Reading a minibinder interface on a CoA-binding domain

A threonine on one of the target's helices stands out at this site, lying between two helices of the starting binder. The target is a CoA-binding domain-containing protein from Spumella elongata, and the binder has 94 residues. All structures and binding effects here come from computation, and none from measurement.

Target sequence: MSKASFFKLPLFAVVGASSERAKFGNKVLRAYQEKSMNALPISKKQTTIEGIPCVDSLSTLSHNLTVETEFPQLQGITNPSMVGVSIITPPAATRAVLEEGALLGYTNFFLQPGTCDAEVEKYIATLKKGNKQMNIIQGCVLVELDVDENK

Starting binder: SEEEEKEIEKITNPRELAKELHKLRKEYAELLKAIHAAFTGLSPEERAERLAEIRREMQRVLRLVRRLVKQAKDDPAALQRLKRLAENVEAVLQ

Predicted complex (target, then binder):
């Protein structure tokens, strides 16, 4: 149900993005690029990844959406609910990303393998119970987009 | 506050309207930074207290934005930007 609607969103924010091409944080970003989907990396460590300017947090992205016409990649994207958040982080970081993201009004999350432990699973259930608009998916972006992880 | 809302009700020209819109957008940006800092720098207990403060400030910003919308009825560009800001603040308060 929710997978199809997730990948139709106009912007994807990759949390846990990496400049190392062997890491999934890079492979997920490149998978979106390969399918000509509009994606940007979330990173404080880098200024660009795979030729795309980084945004340092979901909070900064939220601010940029208020002046989206100043950013070519954000044209017409005015609300966090229009953004698909791809998460490639350890479970402790995943909990924080979900908490902050939900508070900021992000409602669409795609969690990669290895991002969830029992505590994250319990929190996901709490979020879904508290907000029926929450679209939280566990899976692999490369599988869903039919992208070979070894390319 | 009531005093801030009364000052907004007196705004009648585009220059004052734009200045107040800029001020409110800047306040919203600072509150977003505060949210991020709460998730990266505070204990769970400190975070909850800080987020409650931030929520109250977001509610204040929303009230002021809504008052300013009323003053922007004859300025379509300002009205569009104010409505967008209101929607963004509302999303955080949900």
């Amino acid at each position: 149900m929710s997978k199809a609607s997730f990948f139709k969103l106009p912007l994807f924010a990759v949390v846990g993005a990496s400049s190392e091409r062997a890491k999934f944080g890079n492979k997920v970003l490149r998978a979106y690029q390969e399918k000509s989907m509009n994606a940007l990396p979330i990173s404080k460590k880098q200024t660009t990844i795979e030729g795309i300017p980084c945004v340092d947090s979901l909070s900064t992205l939220s601010h940029n959406l208020t002046v989206e016409t100043e950013f070519p990649q954000l044209q017409g994207i005015t609300n966090p609910s229009m953004v698909g958040v791809s998460i490639i982080t350890p479970p402790a970081a995943t909990r924080a990303v979900l908490e902050e993201g939900a508070l900021l009004g992000y409602t669409n999350f795609f969690l990669q393998p290895g991002t969830c432990d029992a505590e994250v699973e319990k929190y996901i259930a709490t979020l879904k119970k508290g907000n029926k608009q929450m679209n939280i998916i566990q899976g692999c972006v490369l599988v869903e987009l039919d992208v070979d992880e070894n390319k | 506050s009531e005093e801030e809302e009364k000052e907004i009700e007196k705004i009648t020209n585009p220059r004052e309207l734009a200045k107040e819109l800029h001020k409110l957008r800047k306040e919203y940006a600072e509150l977003l930074k505060a949210i991020h800092a709460a998730f990266t720098g505070l204990s769970p207990e400190e975070r909850a207290e800080r987020l409650a403060e931030i929520r109250r400030e977001m509610q204040r910003v929303l009230r002021l934005v809504r008052r300013l919308v009323k003053q922007a009825k004859d300025d379509p560009a300002a009205l569009q930007r104010l409505k967008r800001l209101a929607e963004n603040v509302e999303a955080v308060l949900q």

That threonine is the target's Thr66. Each mutant is built from and compared with the reference, the best design so far.

How would phenylalanine in place of His36, with lysine in place of Phe39, change the interaction? It is predicted to weaken it greatly. In the reference, His36 hydrogen-bonds to the target's Lys44 and Glu100, while Phe39 lies against its Glu99, Glu100 and Leu103. The mutant has no reliable placement. Phenylalanine cannot make those hydrogen bonds and lysine lacks a broad ring, so either swap could be responsible.

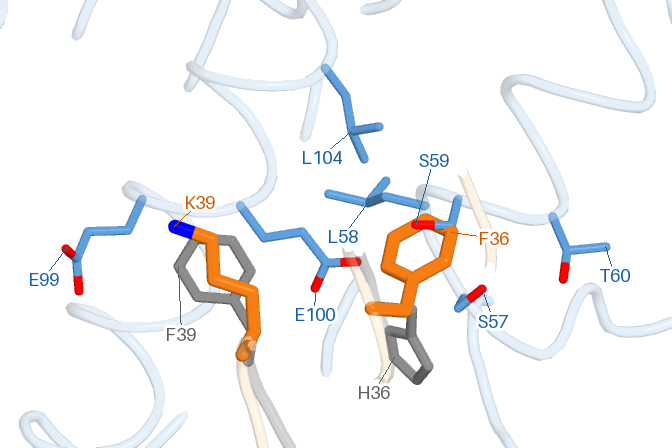
Phenylalanine in place of His36 and lysine in place of Phe39, overlaid on the earlier pose near the target's Ser57, Glu99 and Glu100, with old side chains gray, new ones orange and target residues blue. Only one of the repeated predictions is pictured each time, with dashes for its possible hydrogen bonds; only those that persist from model to model count as bonds in the text.

Does the binder bind better with asparagine in place of Leu32 and glutamine in place of Arg47? No, it is predicted to bind far worse. Leu32 rests on the target's Ser62 and His63, its backbone hydrogen-bonding to Ser59, whereas Arg47 only grazes Glu99. The mutant's pose is uncertain. Losing leucine's nonpolar surface seems the likelier cause, though the swaps are not separated.

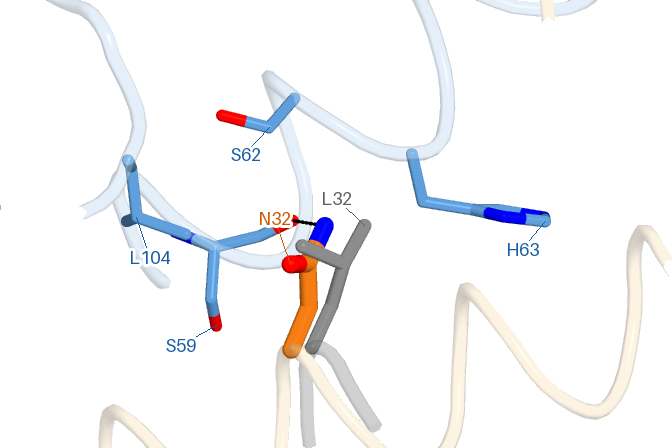
Asparagine in place of Leu32, beside the target's Ser59, Ser62 and His63.

Would you expect phenylalanine in place of Leu51 and serine in place of Arg84 to help engagement? No, they should hinder it severely, with no dependable pose predicted. Leu51, on the third helix, touches the target's Leu103. Arg84, on the fourth, forms a salt bridge with its Glu68 and contacts Thr78. Serine is short and uncharged, and phenylalanine may crowd a space that fits leucine.

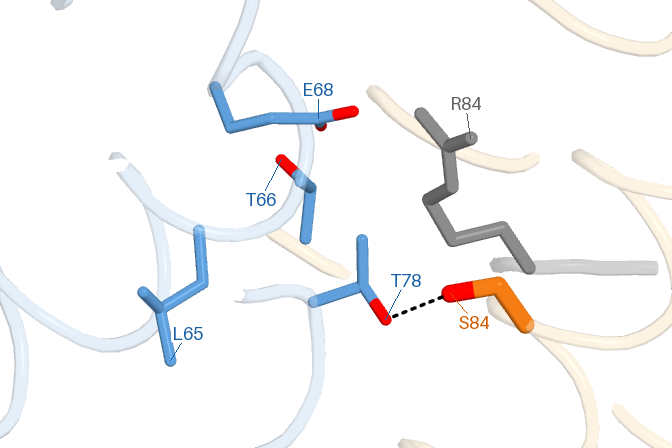
Serine in place of Arg84, near the target's Thr66, Glu68 and Thr78.

Does the mutant with phenylalanine in place of Leu32 and tyrosine in place of Arg84 retain less affinity? Yes, far less by prediction, and its position on the target is unresolved. A rigid ring may fit poorly where leucine meets the target's Ser62 and His63, and tyrosine offers no positive charge to its Glu68.

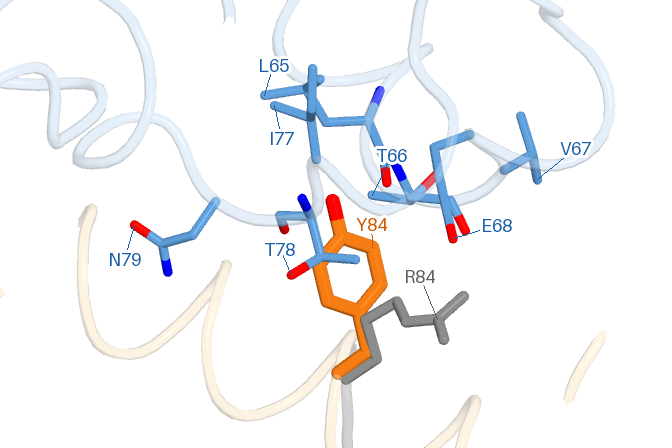
Tyrosine in place of Arg84, overlaid on the earlier pose near the target's Thr66, Glu68 and Thr78.

Is tryptophan in place of Phe39, with lysine in place of Arg84, worth having? Probably not; binding is predicted to fall steeply, and no clear pose emerges. Both swaps preserve chemical class but alter shape. Tryptophan may be too large beside the target's Leu103, and lysine lacks arginine's reach and forked tip for pairing with Glu68.

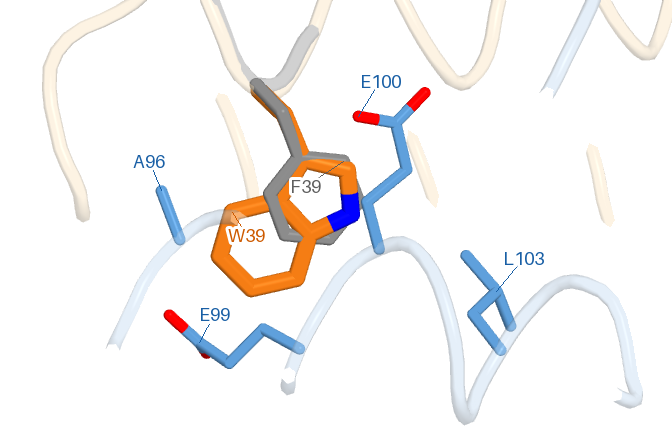
Tryptophan in place of Phe39, overlaid on the earlier pose near the target's Glu99, Glu100 and Leu103.

Is binding better after putting phenylalanine in place of Tyr28 and glutamine in place of Ala29? Better, yes, according to the prediction, and this becomes the reference. Position 28 still leans on the target's Thr66, so the tyrosine hydroxyl appears dispensable, and position 29 still meets His63. Elsewhere, the binder's Asn88 gains a hydrogen bond to the backbone of the target's Thr78. A small shift in seating may be involved, but neither swap can be credited alone.

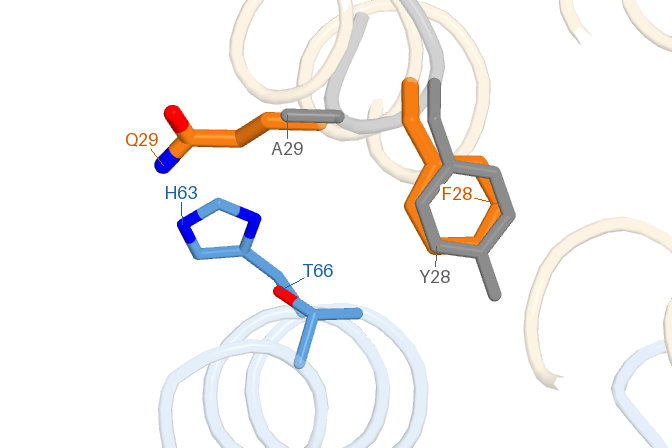
Phenylalanine in place of Tyr28 and glutamine in place of Ala29, with the target's His63 and Thr66.

How would lysine in place of Ile35 and glutamine in place of Ala91 affect the interaction? They are expected to weaken it sharply. Ile35 sits against the target's Leu103 and Leu104, which Ala91 merely brushes. The mutant cannot be placed with confidence. Pressing a charge onto these leucines is plausibly costly, and glutamine may also be too bulky.

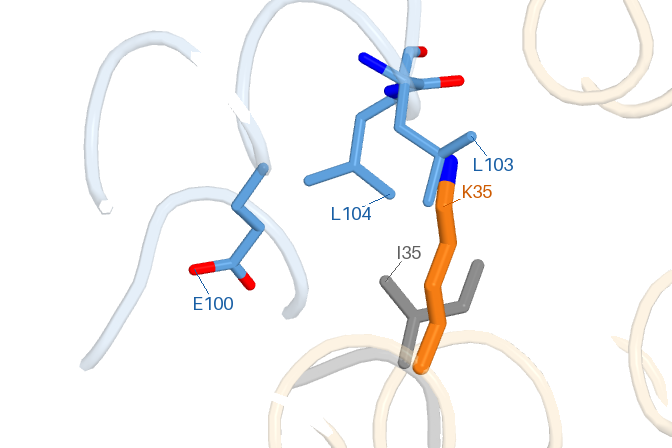
Lysine in place of Ile35, overlaid on the earlier pose near the target's Glu100, Leu103 and Leu104.

Does the binder hold the target better with isoleucine in place of Val92? No, predicted binding is worse. Valine only skims the target's Leu103 and Leu104 in this reference, while isoleucine presses against Leu104. The closer nonpolar contact looks favorable, so the contacts do not explain the loss.

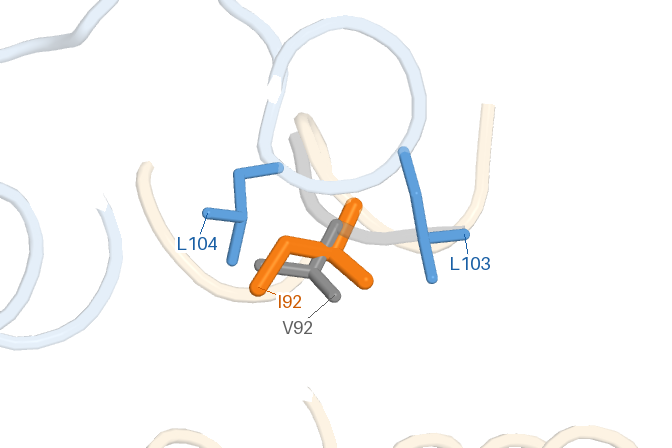
Isoleucine in place of Val92, beside the target's Leu103 and Leu104.

Should isoleucine in place of Phe28 and glutamate in place of Gln29 help the binder engage? No, the prediction is a severe setback. Contacts with the target's Thr66 and His63 give way to an ill-defined pose. Branched isoleucine may not cover the threonine as a ring does, and glutamate brings negative charge to an already acidic site.

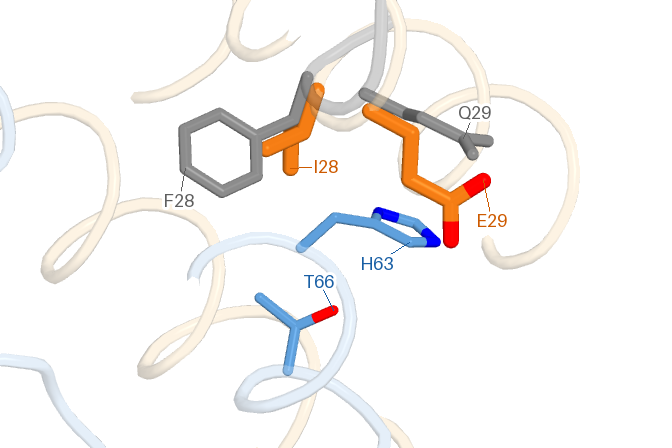
Isoleucine in place of Phe28 and glutamate in place of Gln29, overlaid on the earlier pose near the target's His63 and Thr66.

Does affinity drop with asparagine in place of Glu87 and proline in place of Asn88? No, the mutant is predicted to hold much more, and it becomes the reference. Glu87 makes no lasting contact, whereas Asn87 lightly touches the target's Thr78 and Asn79. Pro88 keeps the contact with Thr66 but gives up the hydrogen bond to Thr78, which the binder's Arg84 also stops touching.

Meanwhile, the binder's Arg25 gains contact with the target's Thr66, His36 regains a hydrogen bond to Lys44, and Ala91 settles against Pro80. Proline usually disrupts helices, but here it may reshape the fourth helix usefully, and removing a negative charge could help too. The gain belongs to the pair.

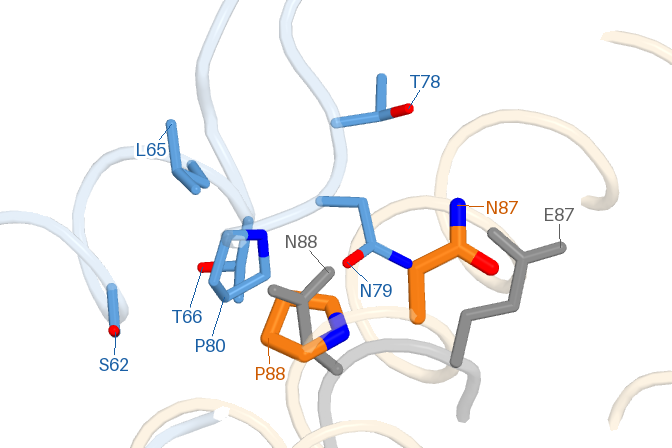
Asparagine in place of Glu87 and proline in place of Asn88, near the target's Thr66, Thr78, Asn79 and Pro80.

Are isoleucine in place of Gln29 and glutamate in place of Pro88 worthwhile? Probably not; a large fall in binding is predicted, with no trustworthy pose. Isoleucine adds branched bulk by the target's His63, while glutamate replaces a compact ring on Thr66 with a flexible, charged chain. Either might upset the fit.

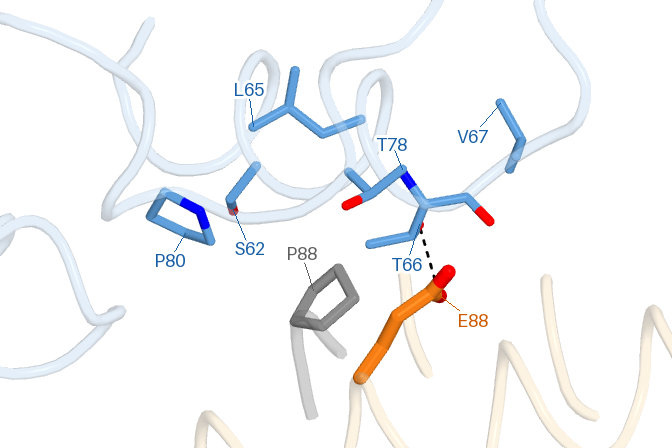
Glutamate in place of Pro88, near the target's Ser62, Thr66 and Thr78.

Is binding better with tryptophan in place of Phe39 and leucine in place of Arg84, or not? It is not; the computed outcome is far worse, and the placement is doubtful. Arg84 now rests on the target's Thr66 as well as pairing with Glu68, a salt bridge leucine cannot form. Tryptophan may again crowd Leu103, but it is never tested apart from an Arg84 swap.

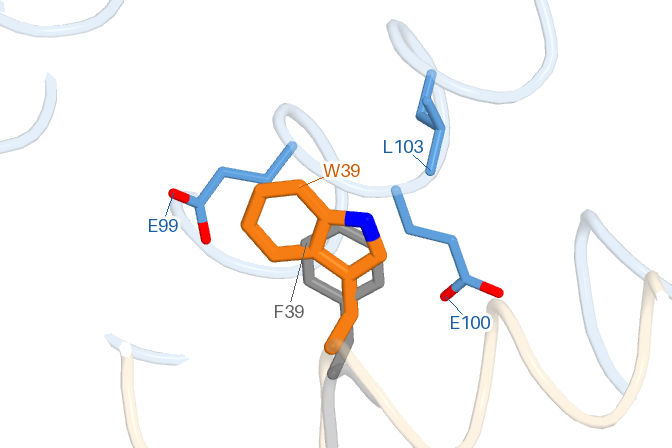
Tryptophan in place of Phe39, overlaid on the earlier pose beside the target's Glu99, Glu100 and Leu103.

How would glycine in place of Gln29 change the interaction? It is predicted to strengthen it, and this mutant becomes the reference. Glutamine lies against the target's His63, which glycine hardly reaches. However, the backbone of the binder's Arg25 now hydrogen-bonds to His63, and Asn87 hydrogen-bonds to the backbone of the target's Thr78. Removing the side chain probably gives the histidine room to reach the binder's helix, so the earlier gain with glutamine need not reflect glutamine itself.

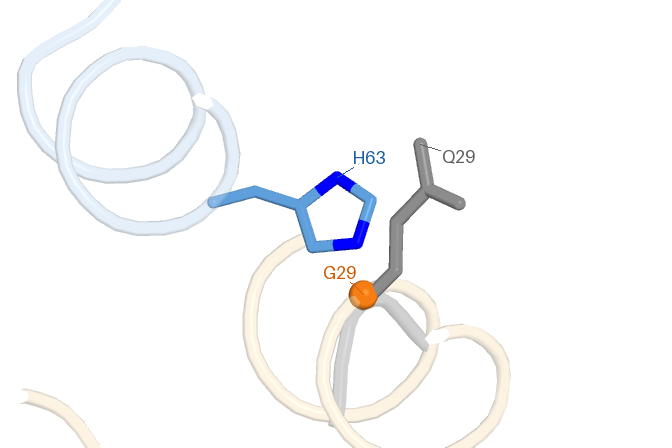
Glycine in place of Gln29, facing the target's His63.

Does the binder bind better with lysine in place of Asn87? No, about the same in the prediction, so the reference keeps asparagine. Lysine trades the hydrogen bond to the backbone of the target's Thr78 for contact along that residue. The two interactions seem roughly interchangeable.

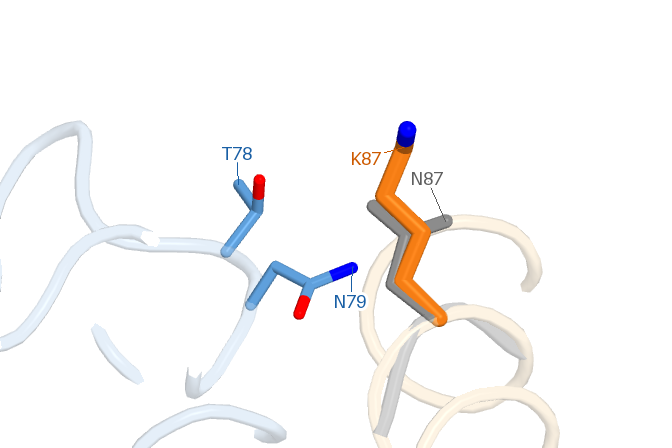
Lysine in place of Asn87, beside the target's Thr78 and Asn79.

Would you expect arginine in place of Phe39 to aid engagement? No, it is predicted to hinder it badly, leaving no convincing pose. The target's Glu99 and Glu100 might seem to invite a positive charge, but phenylalanine lies against both and against Leu103. This single swap suggests that a well-fitting nonpolar ring matters more here than charge pairing.

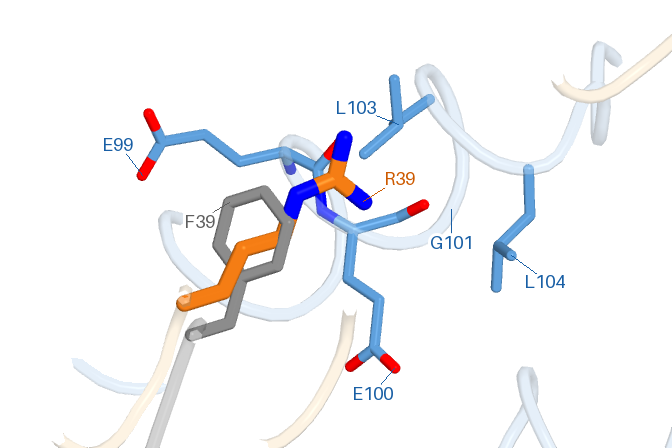
Arginine in place of Phe39, overlaid on the earlier pose near the target's Glu99, Glu100 and Leu103.

Does the mutant with leucine in place of Arg25 retain less affinity? Yes, much less is predicted, and it finds no well-defined position. Arg25 lies along the target's Thr66 and Val67, hydrogen-bonding to the backbone of Thr66 and, through its own backbone, to His63. Leucine keeps that backbone but lacks the length and polar tip, which probably accounts for the loss.

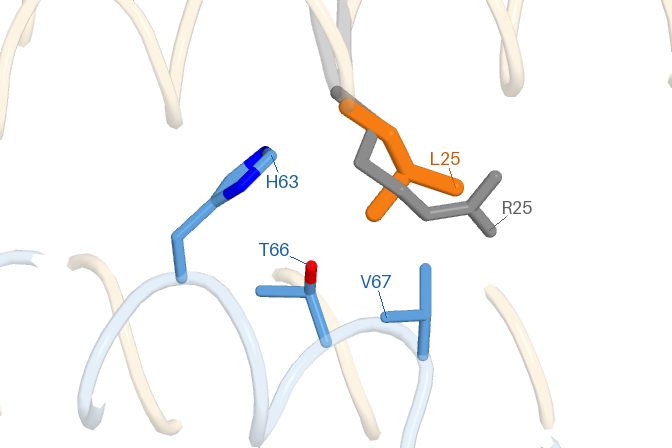
Leucine in place of Arg25, overlaid on the earlier pose near the target's His63, Thr66 and Val67.

The best design overall carries Phe28, Gly29, Asn87 and Pro88. Its modelled interface is confident, and it is predicted to bind far better than the start.

Final binder: SEEEEKEIEKITNPRELAKELHKLRKEFGELLKAIHAAFTGLSPEERAERLAEIRREMQRVLRLVRRLVKQAKDDPAALQRLKRLANPVEAVLQ

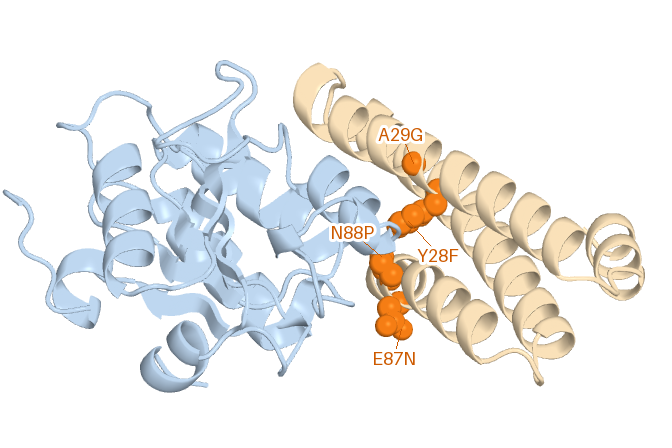
The whole final complex, with the target pale blue, the binder pale orange and side chains that differ from the start as orange spheres.

The predictions favor a binder that surrounds the target's Thr66 with Arg25, Phe28, Arg84, Leu85 and Pro88. Single swaps give the clearest guidance: arginine at binder position 25 to reach the target's backbone, glycine at 29 to leave room for His63, phenylalanine at 39 against Leu103 and the neighboring glutamates, and valine over isoleucine at 92. Position 87 accepts asparagine or lysine.

Paired swaps, less conclusively, favor nonpolar Leu32 by the target's Ser62 and His63, nonpolar Ile35 and Leu51 on its leucine patch, and a small Ala91 by its Pro80. They also favor His36 for hydrogen bonds to Lys44 and Glu100, and Arg84 for the salt bridge to Glu68. The predictions argue against putting charges on the leucine patch, enlarging side chains that already fit, and stripping the polar tips from the interface arginines.